Scientist: What surface does this minibinder cover?

Colleague: A largely hydrophobic face of beta strands, with its bordering loops, on a DUF1637 domain-containing protein from Carnobacteriaceae. The binder lays its first and third helices across it. All structures and binding effects here come from computation, not experiment.

Scientist: The target sequence is MGNIANQAGVCFSFDTFKTVKKVLAKSEKIDRHNHIGHQIVFVIVKGSVTVLLDGQEEHLLTPGTVLTFNGEHTIEAEANEHSEIFVTLIKE

The binder starts as NEFEGMSEEERRRWRESMAILAEHLKLILDLIEANPPTPEMRRDLQEAYRLYERIRAGAPDARRALRELLATLQRLAREQAAR

A model of the two together, with the target as the first chain:
């Protein structure tokens, strides 16, 4: 069993990586942004989230699906229902 | 050699951070496996778990193994989307 945070926020922060848990209400959005210098791993633990990469590439994510991309690309997201996501940012 | 140019303390901290990162990536792999994989995804999952073990162990090629694991995760993500 790994360390799973029951609340939103930074779960772990190290020189080489950071993990963040986000909790989104239905229709809540994550505004467009990026993470230069990082590789991103985005996974849905609960709910359903629609993600846009670079404002164009759409991904529907459900529990157990994963999205990974270089942080030079922008990401934005919208929760289709109450959702819990886990983001890992790995420094290049 | 991934450790070239690093002090002993820097190597220790790096190995510690890699072990913790590996545990988190394993949780992601476990989630993918529980959202039952196709036969093709199982092959990629087996490779991903192998790479996880190398990273967790702090092998000299752990940074390469991490890059390969991330690439394997991207392949798994595409396989999930294709079904």

The swaps are all in the binder. What does R13Q/L21T/L27R/L66Y do?

Colleague: It is predicted to destabilize the complex severely, and is dropped. On the binder, L21 in helix 1 rests against target F17 and I90, and L66 in helix 3 also meets I90. R13 and L27 have no lasting contacts. Small, polar threonine and bulky tyrosine may both fit that greasy patch poorly, but the variant has no reliable placement, and no single swap can be blamed.

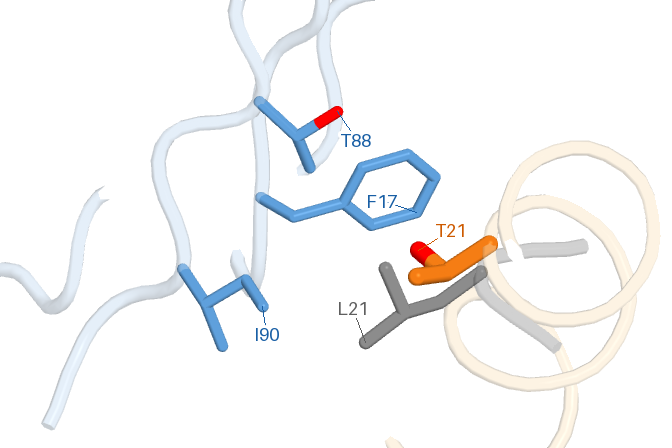
L21T laid onto the earlier pose near target F17, T88 and I90, with the old side chain gray, the new one orange and target residues blue. The close-ups each come from a single predicted structure, whose polar contacts are dashed; the text goes by what most predictions agree on, which may be fewer bonds.

Scientist: And R13A/L27E/L31F/A77P?

Colleague: It is expected to hurt badly, so the starting design stays. Binder L31 grazes target V43, V45 and G64, while A77 sits against target V66. Proline could disrupt helix 3, and phenylalanine could crowd the interface, though without a trustworthy bound structure these are guesses.

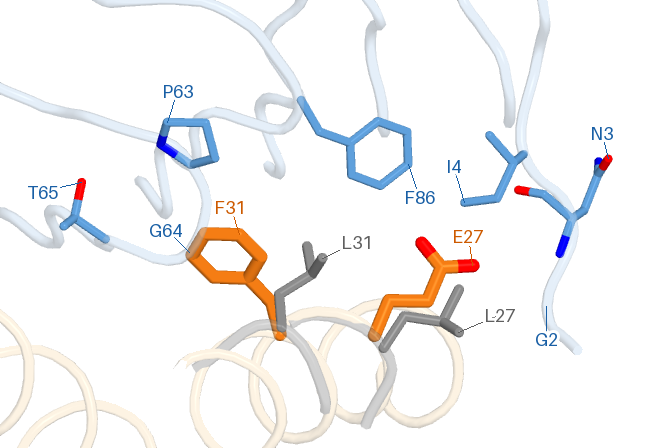
L31F/L27E laid onto the earlier pose, near target I4, P63, G64, T65 and F86.

Scientist: How does S17N/H24Q/L27M/L73F fare?

Colleague: It greatly underperforms in silico and is discarded. Binder S17 hydrogen-bonds to target T16, H24 lies against target F12, T19 and F86, and L73 brushes target V41, V66 and T68. Several contacts are disturbed at once, and their replacements cannot be modelled with confidence.

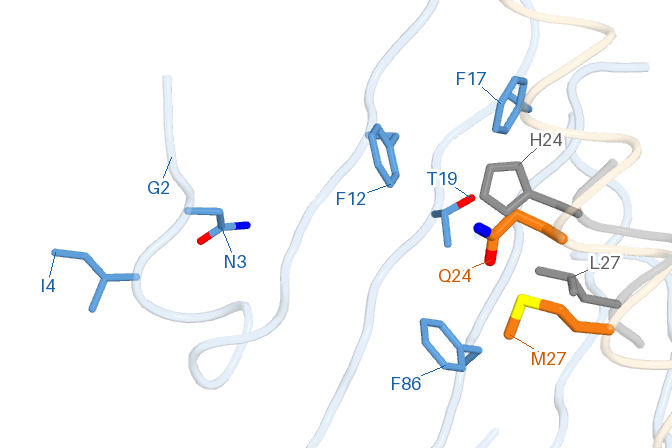
H24Q/L27M near target F12, F17, T19 and F86.

Scientist: What about I20F/H24N/L31M?

Colleague: This step is predicted to diminish binding sharply and is dropped, again without a dependable pose. Binder I20 nestles against target F14 and F17, where another ring may not fit. A polar amide at 24 may also suit its aromatic neighbors poorly, but neither idea is isolated.

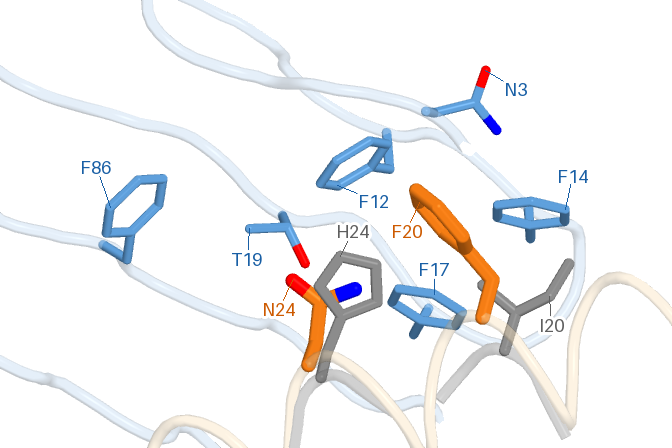
I20F/H24N near target F12, F14, F17, T19 and F86.

Scientist: What happens with N35H/M41E/Q46A?

Colleague: It is predicted to boost binding greatly and becomes the best design so far. N35, in the loop after helix 1, only skims target P63, G64 and T65. Histidine hydrogen-bonds to the backbone of P63 and lays its ring against G64, whose lack of a side chain leaves the backbone accessible. That is a plausible cause, although the helix 2 swaps could contribute without touching the target.

Elsewhere, binder L27 gains contact with target F86, and L73 with target V41. Binder S17 loses its bond to T16, and L21 its contact with I90.

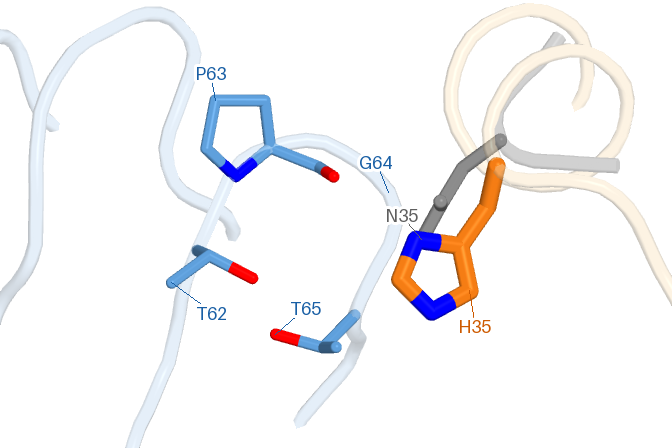
N35H beside target T62, P63, G64 and T65.

Scientist: With those carried forward, what does S17Y do?

Colleague: It is expected to hurt, so serine stays. Both side chains touch target F14 from helix 1. The ring finds no new partner, and the contacts don't explain the loss.

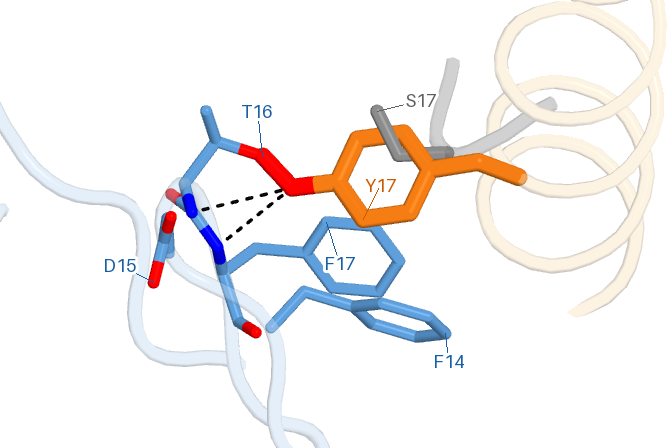
S17Y near target F14, D15, T16 and F17.

Scientist: And L27A?

Colleague: It outperforms the best design so far in silico and is kept. Leucine leans on target F86, whereas alanine has no persistent contact. Losing a contact doesn't itself explain a gain, but perhaps the smaller side chain lets helix 1 settle more comfortably.

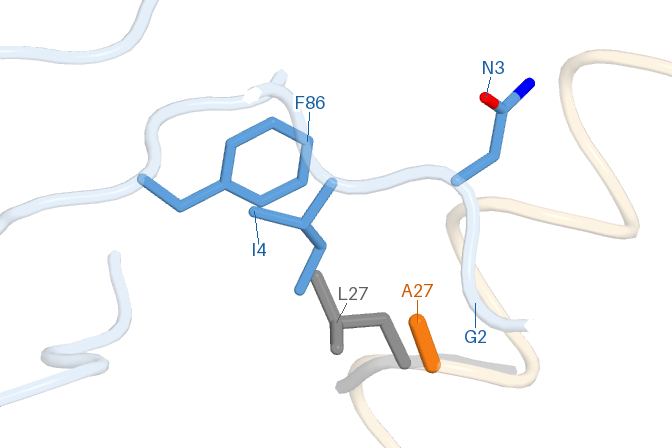
L27A near target G2, N3, I4 and F86.

Scientist: What comes of I28V?

Colleague: Predicted binding is essentially unchanged, and isoleucine stays. It touches target V43 from helix 1, while valine touches V41 and V43. Either branched hydrophobic side chain seems to suit these strand valines.

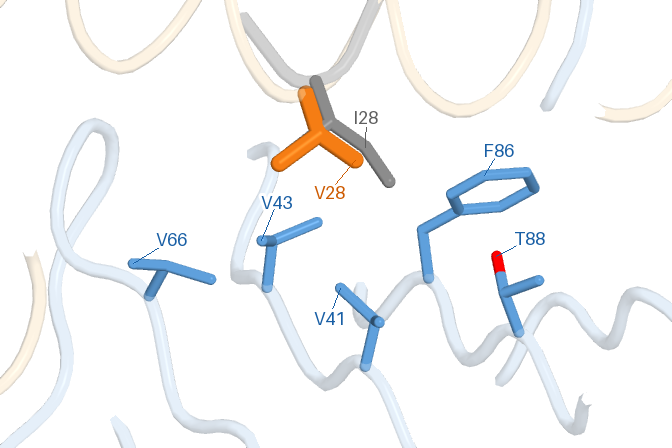
I28V near target V41, V43, V66, F86 and T88.

Scientist: How about Q80F?

Colleague: This swap is predicted to destabilize the complex heavily and is rejected. Near the end of helix 3, Q80 hydrogen-bonds to the backbone of target G64 and V66 and rests on T65. Phenylalanine's side chain cannot make those bonds, which probably explains why no convincing complex emerges.

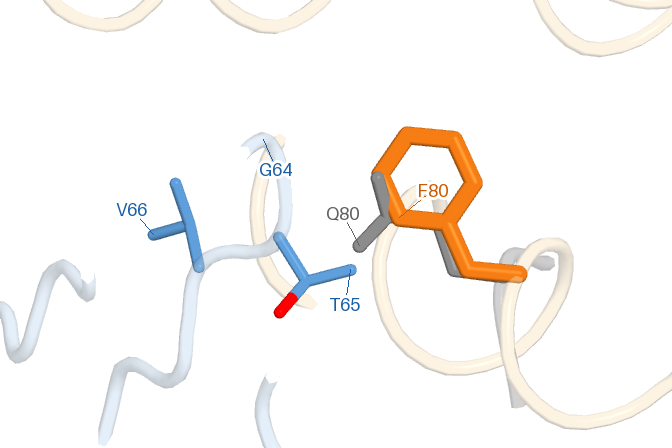
Q80F beside target G64, T65 and V66.

Scientist: What is the effect of I20A?

Colleague: It is expected neither to help nor to hurt, so it isn't adopted at this step. Isoleucine now reaches target F12, F14 and F17, and alanine retains F14 and F17. A methyl group appears sufficient against those rings.

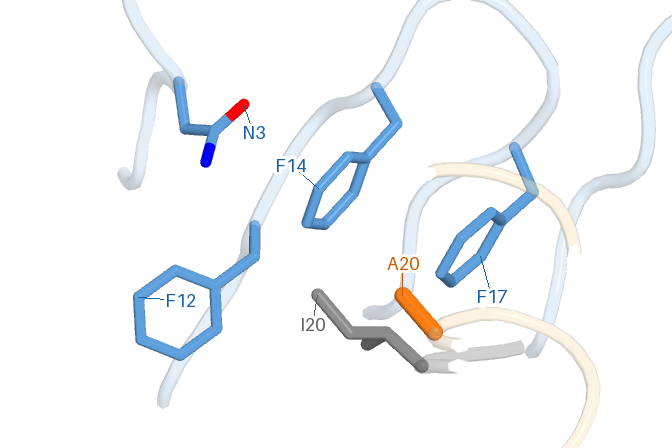
I20A near target F12, F14 and F17.

Scientist: And P36D?

Colleague: It is predicted to stabilize the complex and joins the best design so far. Neither residue makes lasting contact with the target, so the contacts offer no explanation. Replacing a rigid proline might alter the binder loop that carries H35.

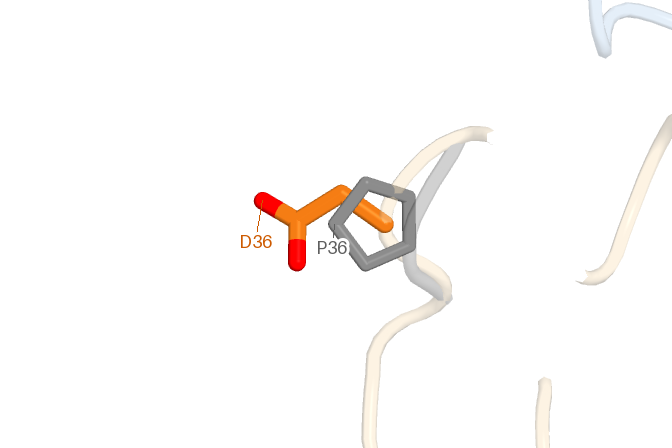
P36D, with no target residue close enough to be drawn.

Scientist: What does Q80K do?

Colleague: It is expected to hurt greatly, and glutamine stays. Lysine still lies against target T65 but loses the backbone bonds to G64 and V66. Binder I28, L31 and L73 also lose contact with target F86, V43 and V41, respectively. Glutamine's amide both donates and accepts hydrogen bonds, whereas lysine only donates. Together with the phenylalanine result, this suggests that the amide anchors the binder.

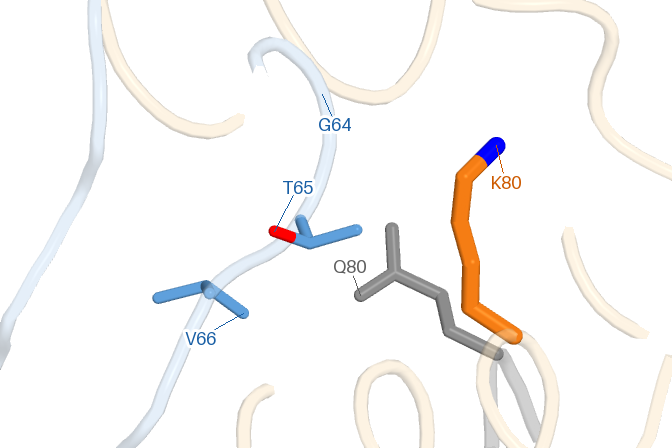
Q80K beside target G64, T65 and V66.

Scientist: How does I20A/H24V/A59G/A77G turn out?

Colleague: It is predicted to boost binding, and the whole set is carried forward. Binder H24 touches target F12, T19 and F86, while valine meets F12 and F17, a sensible nonpolar match. A20 keeps F14 and F17 but gives up F12. G77 only grazes target V66, where alanine sat snugly, and loop position 59 remains out of contact.

Binder R13 gains a salt bridge with target D15, and S17 now touches target T16 and bonds to its backbone, while I28 loses F86. Helix 1 may be seated better. I20A alone made no difference earlier, but the gain can't be assigned to any one swap.

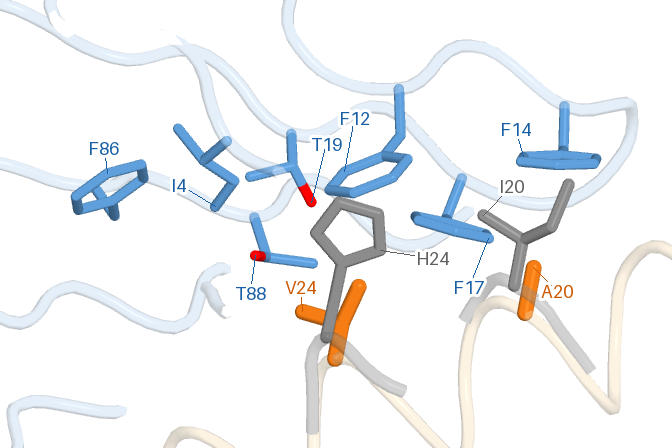
H24V/I20A near target F12, F14, F17, T19 and F86.

Scientist: What about Q74L?

Colleague: It performs about the same in silico and is not kept. Glutamine in helix 3 just brushes target T68. Leucine makes fuller contact, apparently to little benefit.

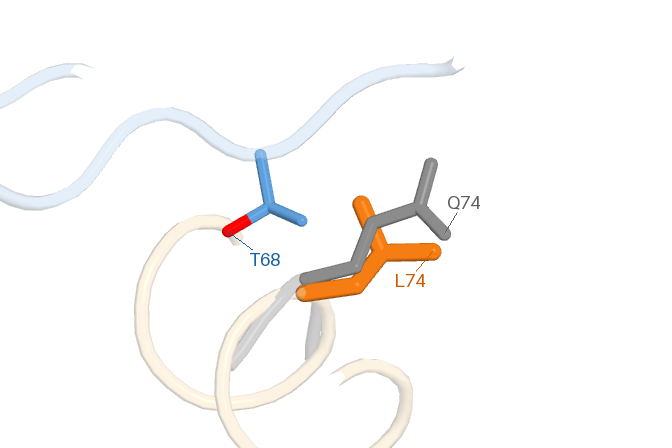
Q74L beside target T68.

Scientist: And I28T/T72V/L76I?

Colleague: Binding is predicted to hold steady, so the best design so far stands. Binder I28 presses on target V43, whereas the more polar threonine only skims V41, V43 and V66, and L31 loses V43 too. In helix 3, position 72 stays out of contact and 76 still grazes V66. The thinner packing seems tolerated, though the swaps could offset one another.

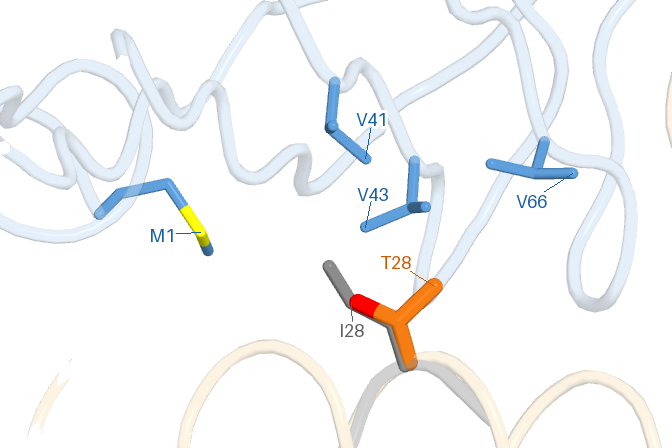
I28T near target V41, V43 and V66.

Scientist: What happens with Q74K?

Colleague: No real change in binding is expected, and glutamine stays. Lysine, like glutamine, makes only glancing contact with target T68. With amide, hydrophobic and charged side chains faring alike, this position seems permissive.

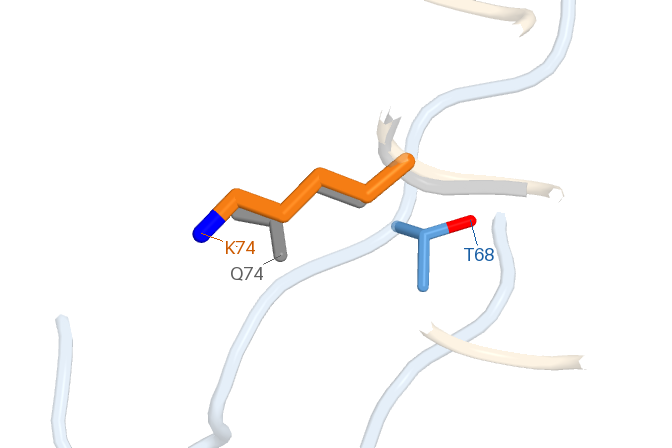
Q74K beside target T68.

Scientist: Which design is best overall?

Colleague: The one combining N35H/M41E/Q46A, L27A, P36D and I20A/H24V/A59G/A77G. It far outperforms the start in silico, with a confidently modelled interface.

Its sequence is NEFEGMSEEERRRWRESMAALAEVLKAILDLIEAHDPTPEERRDLAEAYRLYERIRAGGPDARRALRELLATLQRLGREQAAR

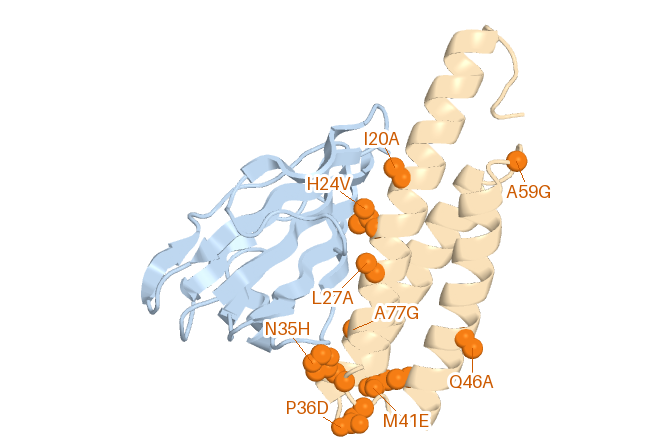
The whole final complex, with the target pale blue, the binder pale orange and side chains that differ from the start as orange spheres.

Scientist: So what does this target want from a binder?

Colleague: The predictions favor a nonpolar center with polar anchors at its edges. Binder A20, L21 and V24 cover the target's aromatic patch of F12, F14 and F17. Binder I28, L31, I32 and L73 cover the target valines, while L21, L66 and L70 meet target I90. Much of that packing was never varied alone.

At one edge, the predictions favor glutamine at binder 80, bonding to the backbone of target G64 and V66, and probably histidine at 35, against P63 and G64. At the other, binder S17 bonds to target T16, and R13 pairs with target D15. Alanine is preferred to leucine at 27, and aspartate to proline at 36, while 74 is flexible in what it accepts.

They argue against phenylalanine or lysine at 80 and tyrosine at 17. Proline within helix 3, larger rings in the center and polar amides at 24 also look risky, though those appeared only alongside other swaps.